Side-chain replacements in a nanobody against an acyl carrier protein

The surface this nanobody covers is a mostly helical face of an acyl carrier protein from Thermodesulfobacteriota, with a loop at its edge. Every structure and outcome here is computed, and none rests on a measured affinity.

Target sequence: MGTLQNIFNNSLDEWVIMENKIKALFADVLQISSDQINDRSTPYTIEAWDSLNHLNLIASFEEEFSIDIDPEEIPLMMVSYLQFKTYILNKLG

Starting nanobody: DVQLVESGGGLVHPGGSLRLSCAASGRTDDIDAVGWFRQAPGKDREFVAAIYWYVDLTYYADSVQGRFTISRDNDKNSVYLQMNSLKPEDTAVYYCAARVLDGSGNVDDYFDYWGRGTQVTVSS

Predicted starting complex, target first:
């Protein structure tokens, strides 16, 4: 236990930084802790993730990352945090 | 649990190529991403490349960008690292690692399962 932490020496890479940035913005918009969010999170497990806040998420991510989210994808992004994160990452790549 | 087995390592001259394979078995439905790391004697293990399991999104360390290509074949539960234009400083043990869904996403908890490694030696 802890072997991986010793190997990393507290360094961060671009990949982890981006995933953390996405989670932090998501948490900030919903006014919840990042600790409450994981890949299997859904509107059923995160009470604050409702239709109004989902549109706030879309607007915030479009502004923060300077992207245009396809309107037909907006409902699909609400299926789970994994789906939301995956769409954002794909749009940035 | 996920088991990872690397293959394809060996001895090659500078400028040569090798293709590493990483075969995943066990609970492969849980895999979110697969990465390659390497460790030279007396040095810290370093990130080489990673690929997401469900999107065609890849990341590369600066030292390998343009020379290495990571790819995957989900039907075979396998990830590949094509290494071109190899240099003596690429000499290392290369490890395959997998991150599973519901991971924290921070550096300390990023990869949950590791292979045993395969030796790559580039010598003039």
């Amino acid at each position: 236990m802890g072997t991986l932490q010793n190997i990393f020496n507290n360094s961060l890479d671009e990949w982890v930084i981006m995933e953390n940035k996405i989670k932090a913005l998501f948490a900030d918009v919903l006014q919840i802790s990042s600790d409450q969010i994981n890949d299997r999170s859904t509107p059923y497990t995160i009470e604050a993730w409702d239709s109004l806040n989902h549109l706030n998420l879309i607007a915030s991510f479009e502004e923060e990352f300077s992207i245009d989210i396809d309107p037909e994808e907006i409902p699909l992004m609400m299926v789970s945090y994994l789906q939301f994160k995956t769409y954002i990452l794909n749009k940035l790549g | 649990d996920v088991q990872l087995v690397e293959s394809g390592g060996g001895l090659v001259h500078p400028g040569g190529s090798l293709r590493l394979s990483c075969a995943a078995s066990g609970r492969t439905d849980d895999i979110d991403a697969v990465g390659w790391f390497r460790q030279a004697p007396g040095k810290d293990r370093e990130f080489v490349a990673a690929i997401y399991w469900y999107v065609d999104l890849t990341y590369y360390a600066d030292s390998v960008q343009g020379r290495f290509t990571i790819s995957r074949d989900n039907d075979k539960n396998s990830v590949y690292l094509q290494m071109n234009s190899l240099k003596p400083e690429d000499t290392a043990v290369y490890y395959c690692a997998a991150r599973v869904l519901d991971g924290s996403g921070n550096v300390d908890d990023y990869f949950d399962y590791w292979g045993r490694g395969t030796q790559v030696t580039v010598s003039s």

Numbering runs sequentially along each chain rather than following an antibody scheme. The covered face includes target W15, V16 and E19 on one helix, L82 to N90 on another, and N38 to R40 in the loop. Every replacement is in the binder, and each step is compared with the parent, the best design up to that point.

The first step, L57I in CDR2, is predicted to be harmless. Leucine rests against target L89, and isoleucine keeps that contact and adds N90 as the binder shifts. Exchanging these similar hydrophobic shapes brings no advantage, so leucine stays.

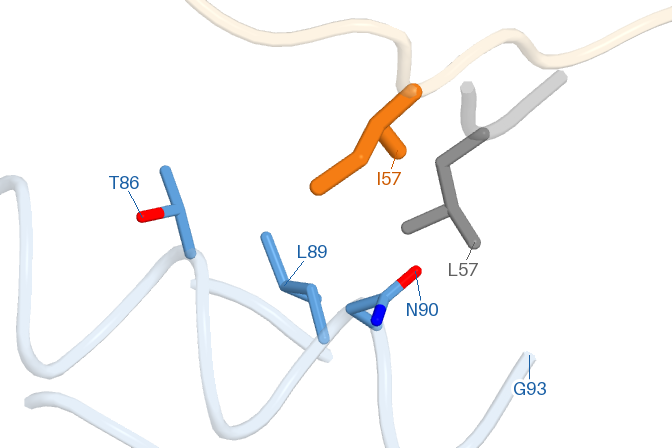
L57I beside target T86, L89 and N90, with the old side chain gray, the new one orange and the target's residues blue. Only one of the repeated predictions is pictured each time, with dashes for its possible hydrogen bonds; the discussion ignores those that don't recur across predictions.

With Y52R, also in CDR2, the prediction comes out level. Tyrosine hydrogen-bonds to target W15 and E19 and touches L89. Arginine still lies against W15 and makes a salt bridge with E19, but it loses L89 and brings positive charge near target K85. These effects may cancel, and the parent is unchanged.

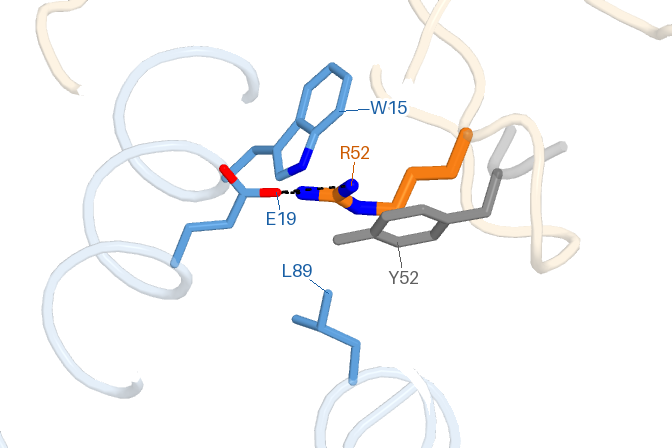
Y52R with target W15, E19 and L89.

D32E in CDR1 and L57F in CDR2, made together, are predicted to boost binding. Glutamate, longer than aspartate, now presses against target D39, though their like charges remain close. Phenylalanine covers target N90 as well as L89. The binder shifts, bringing its Y52 against target L82 and K85 while its R99 loses a salt bridge to E19. Neither replacement can be credited alone, and both enter the parent.

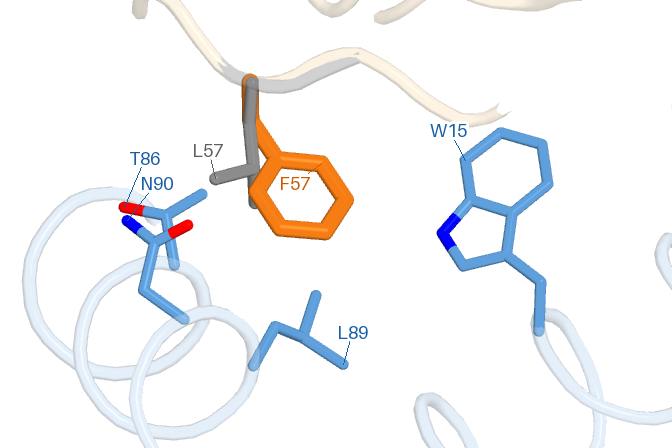
L57F with target W15, T86, L89 and N90, the old binder overlaid on the new pose.

Y59I, in CDR2, comes out ahead in the prediction. Tyrosine touches target S11 and W15, whereas isoleucine here touches only W15. Elsewhere, binder Y52 gains contact with target E19, and binder V107 with L12. A compact hydrophobic side chain may let its neighbors settle more closely. Isoleucine is kept.

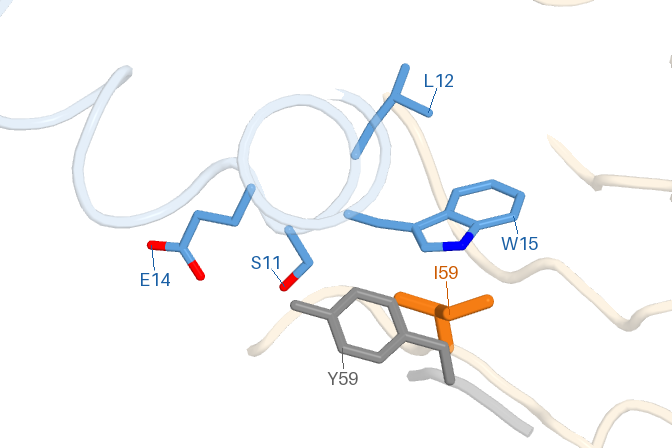
Y59I with target S11, L12, E14 and W15.

The design carrying V55Q in CDR2 is predicted to bind more tightly. Valine touches target L82, while glutamine extends to T86 too, and a salt bridge appears between binder D30 and target R40. A longer side chain with a polar tip plausibly suits this mix of leucine and threonine. This design becomes the parent.

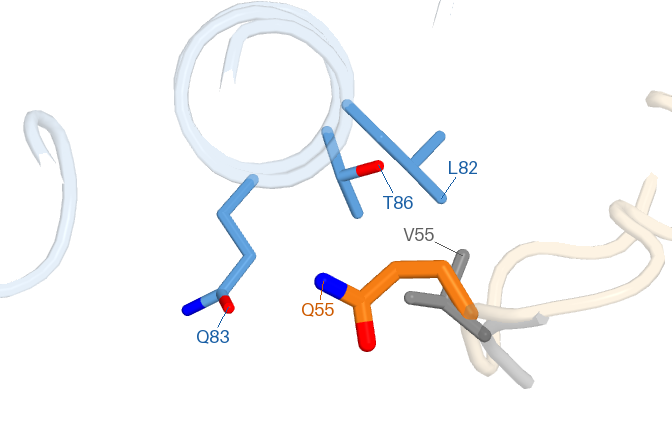
V55Q with target L82, Q83 and T86.

Y52F, back in CDR2, is predicted to be harmful. The parent's tyrosine hydrogen-bonds to target W15, E19 and K85 and also lies against L82 and L89. Phenylalanine, lacking only the hydroxyl, retains just its packing on W15, and the binder moves, losing CDR1 hydrogen bonds to the target loop. Since arginine was tolerated in an earlier parent, a polar group that reaches E19 seems to be what matters. Tyrosine stays.

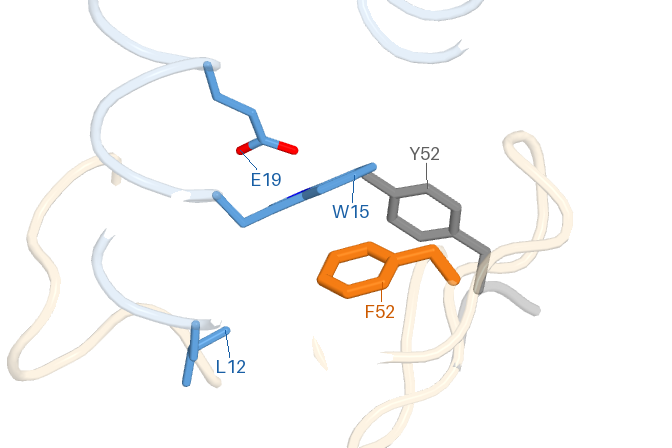
Y52F with target L12, W15 and E19, the old binder overlaid on the new pose.

I59Y restores the original CDR2 residue and is predicted to diminish binding sharply. Isoleucine touches target S11 and W15 in this parent. Tyrosine adds a hydrogen bond to W15, but the binder shifts, its A33 leaves W15, and the backbone of its Y60 loses a hydrogen bond to S11. Both directions of this exchange favor isoleucine, suggesting that the ring is too bulky here. The parent stands.

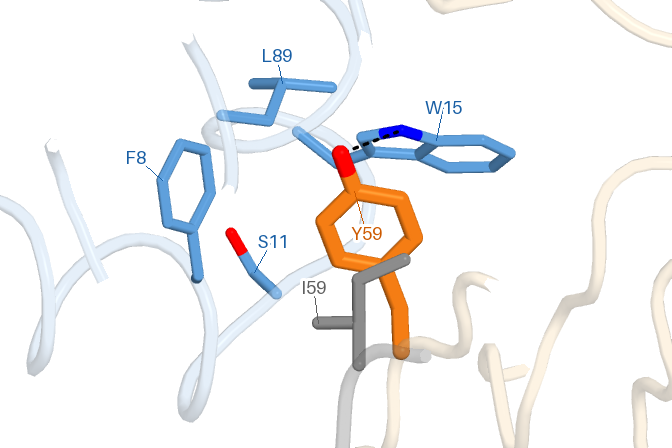
I59Y with target F8, S11, W15 and L89.

In CDR3, L101M makes no real difference to the prediction. Methionine, similarly large and hydrophobic, lies against target N38 and R40 just as leucine does. The salt bridge from binder D30 to R40 disappears with little apparent cost. Leucine is retained.

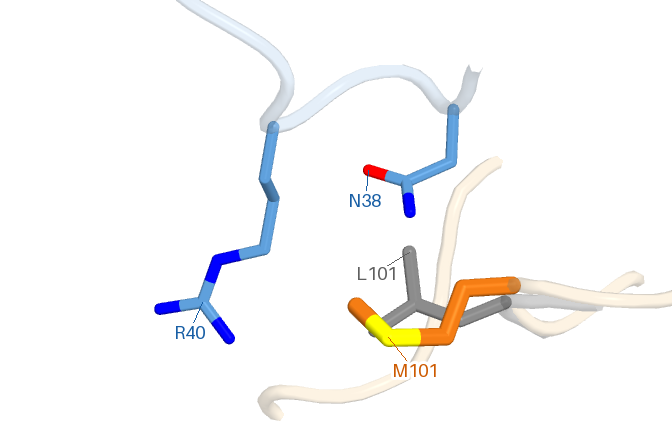
L101M with target N38 and R40.

F111L, further along CDR3, comes out far behind in the prediction. Phenylalanine sits against target W15. With leucine, the binder cannot be placed reliably, so there are no new contacts to interpret. The ring may be needed to meet the tryptophan or to support the shape of CDR3, and it stays.

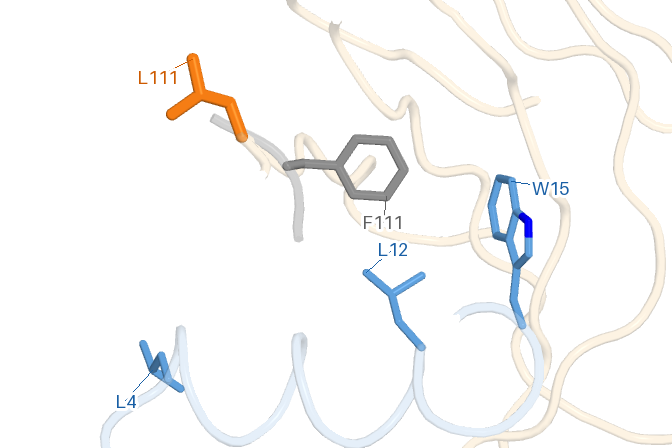
F111L with target L4, L12 and W15.

F57W in CDR2 is predicted to be harmless. Phenylalanine covers target T86, L89 and N90. Tryptophan keeps T86 and L89, reaches W15 and hydrogen-bonds to N90, while binder D30 loses its salt bridge. There seems to be room for a larger ring but no net reward, so phenylalanine remains.

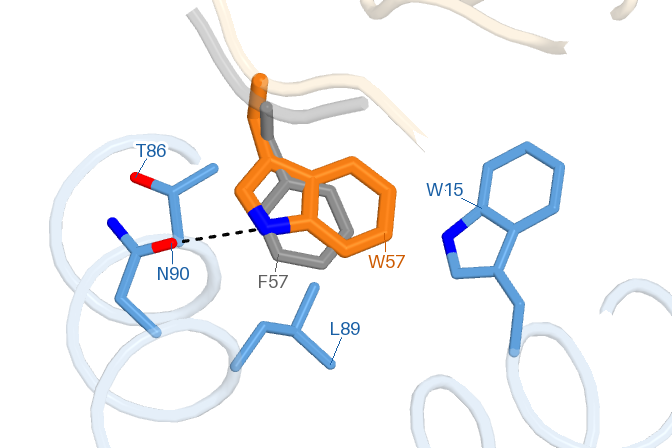
F57W with target W15, T86, L89 and N90.

The CDR3 replacement D108S leaves predicted binding about where it was. Neither aspartate nor serine makes a lasting contact with the target, which probably explains why removing the charge matters so little. It is not carried forward.

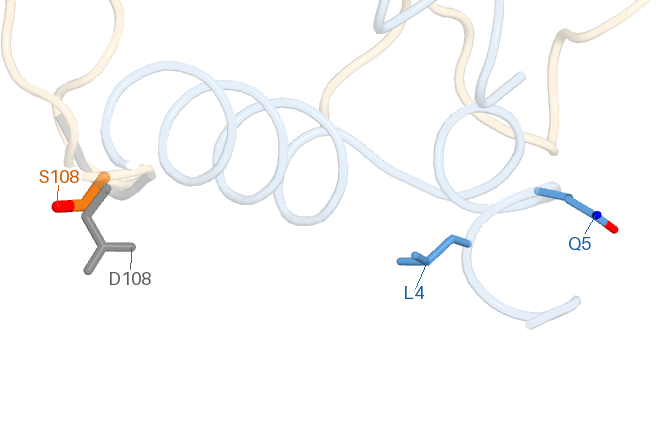
D108S with target L4 and Q5.

For Y54F in CDR2, the prediction is again level. Either ring only grazes target L82, so this hydroxyl appears dispensable, unlike that of binder Y52. The D30 salt bridge drops out here too. The parent keeps tyrosine.

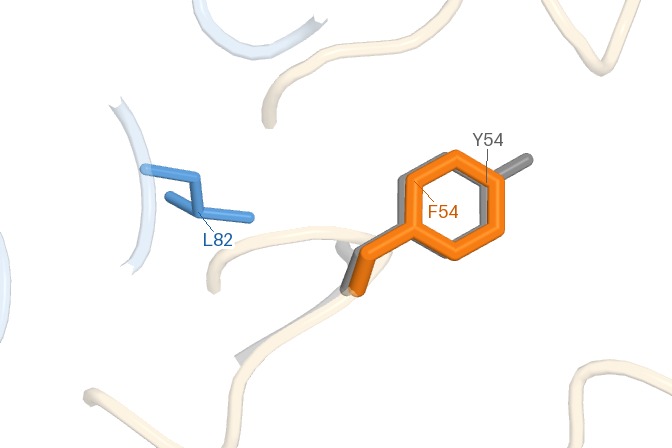
Y54F with target L82.

With Y110S in CDR3, the design is predicted to bind more weakly. Tyrosine lies across target W15, V16 and E19 and hydrogen-bonds to E19, while serine holds none of these contacts. The binder shifts and its R99 takes up contacts with W15 and E19, apparently without making up the loss. A hydroxyl seems of little use without the ring that gives it reach and packing surface. Tyrosine is kept.

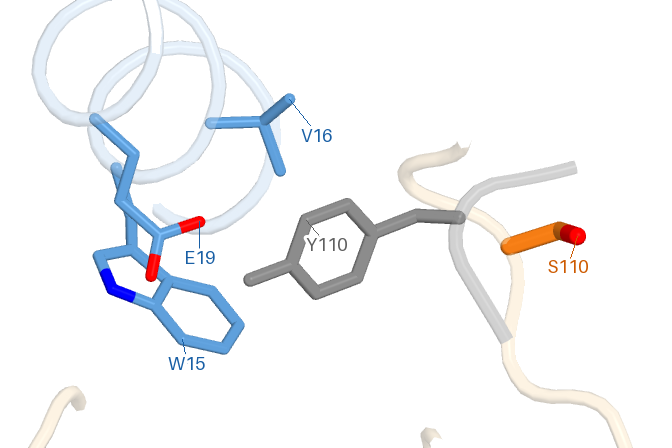
Y110S with target W15, V16 and E19.

Pairing Y52I in CDR2 with D102T in CDR3 is predicted to be very harmful. Isoleucine touches only target W15, giving up tyrosine's hydrogen bonds and its contact with the second helix. Aspartate 102 only brushes target N38, and threonine has no stable contact. The binder shifts, and its Y54 moves onto W15 and E19. The Y52F result makes position 52 the likelier cause, but this step cannot separate the two. Neither is adopted.

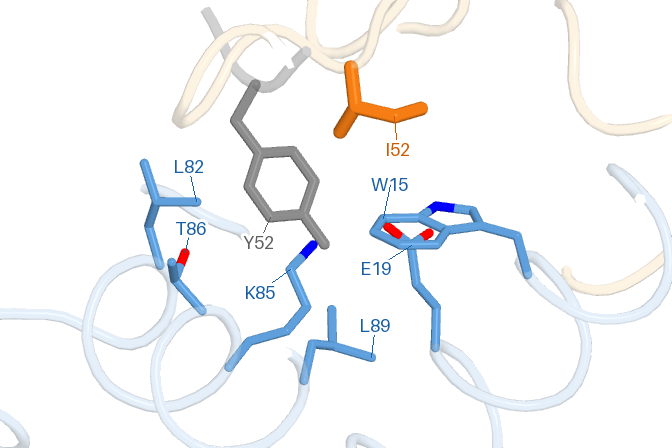
Y52I with target W15, E19, L82, K85, T86 and L89.

E32H, in CDR1, is predicted to diminish binding greatly. Glutamate lies against target D39 and hydrogen-bonds to its backbone. Histidine removes the like-charge pairing and hydrogen-bonds to both D39 and E19, so its own contacts do not explain the result. The cost may lie in the accompanying shift, which loosens binder Y52 from E19, F57 from T86 and L101 from N38. Glutamate stays.

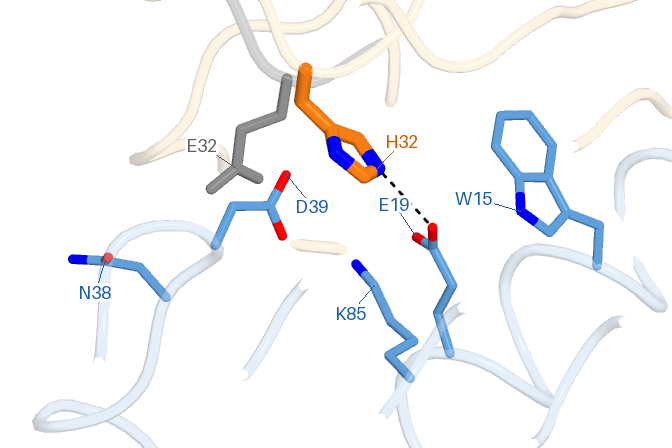
E32H with target W15, E19, N38, D39 and K85.

Next door in CDR1, A33S is predicted to be harmless. Alanine rests on target W15, while the more polar serine hardly reaches it, and a few contacts elsewhere fall away. This small contact appears to contribute little. The parent is unchanged.

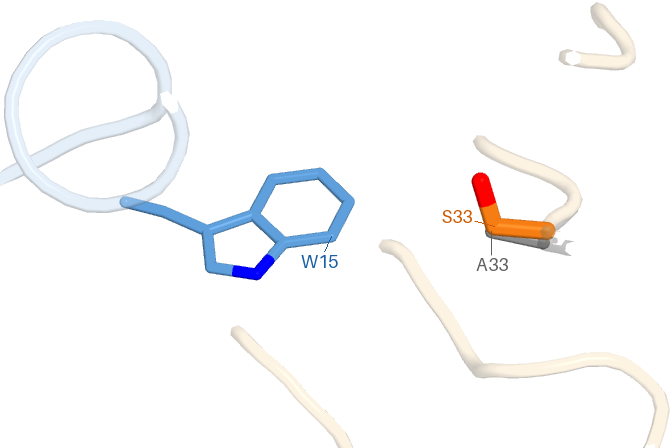
A33S with target W15.

L101V, in CDR3, is predicted to be helpful. Leucine lies against target N38 and R40, whereas the shorter valine has no persistent target contact. The binder shifts: its Y52 gains target T86, its Q55 hydrogen-bonds to T86, and its Y54 meets R40, while its D29 and D30 let go of R40. As methionine changed little, the gain may come from removing bulk and letting CDR2 seat more closely. Valine is kept.

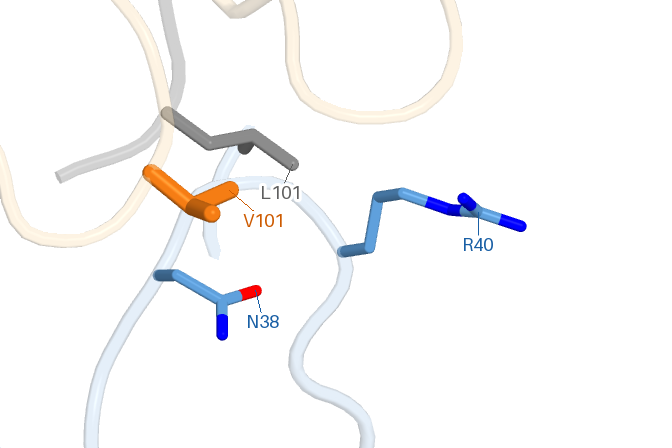
L101V with target N38 and R40.

That design is the best overall. It carries D32E, V55Q, L57F, Y59I and L101V, comes out far ahead of the start in the prediction, and has a confidently modelled interface.

Final nanobody: DVQLVESGGGLVHPGGSLRLSCAASGRTDDIEAVGWFRQAPGKDREFVAAIYWYQDFTIYADSVQGRFTISRDNDKNSVYLQMNSLKPEDTAVYYCAARVVDGSGNVDDYFDYWGRGTQVTVSS

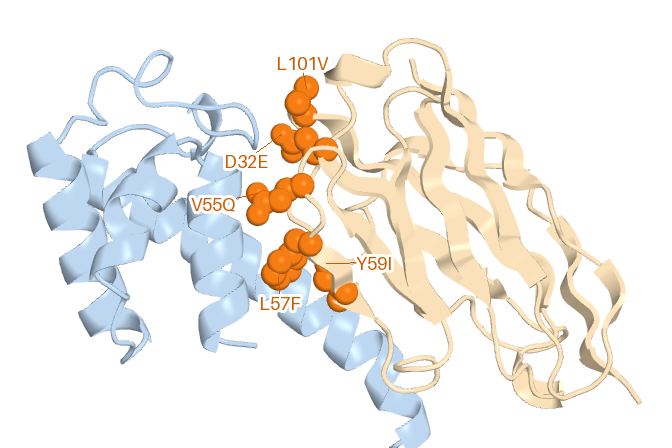
The final complex, with the target pale blue, the binder pale orange and the side chains that differ from the start as orange spheres.

The predictions favor a binder that surrounds target W15 and offers polar partners to E19. Binder Y52 and Y110 do both, and F111 adds an aromatic ring against W15. Position 59 does better with compact isoleucine than with tyrosine. Along the target helix from L82 to N90, the predictions favor glutamine at binder 55 and accept either phenylalanine or tryptophan at 57. Beside the target loop, they prefer glutamate to histidine at 32, and valine to longer side chains at 101.

The changes to avoid, by these predictions, are a purely nonpolar side chain at 52, loss of the ring at 110 or 111, and tyrosine at 59. Binder positions 33, 54 and 108 tolerate the modest changes tried, and the salt bridge to target R40 appears optional. An added hydrogen bond is not enough to favor a replacement when the binder shifts and gives up contacts elsewhere.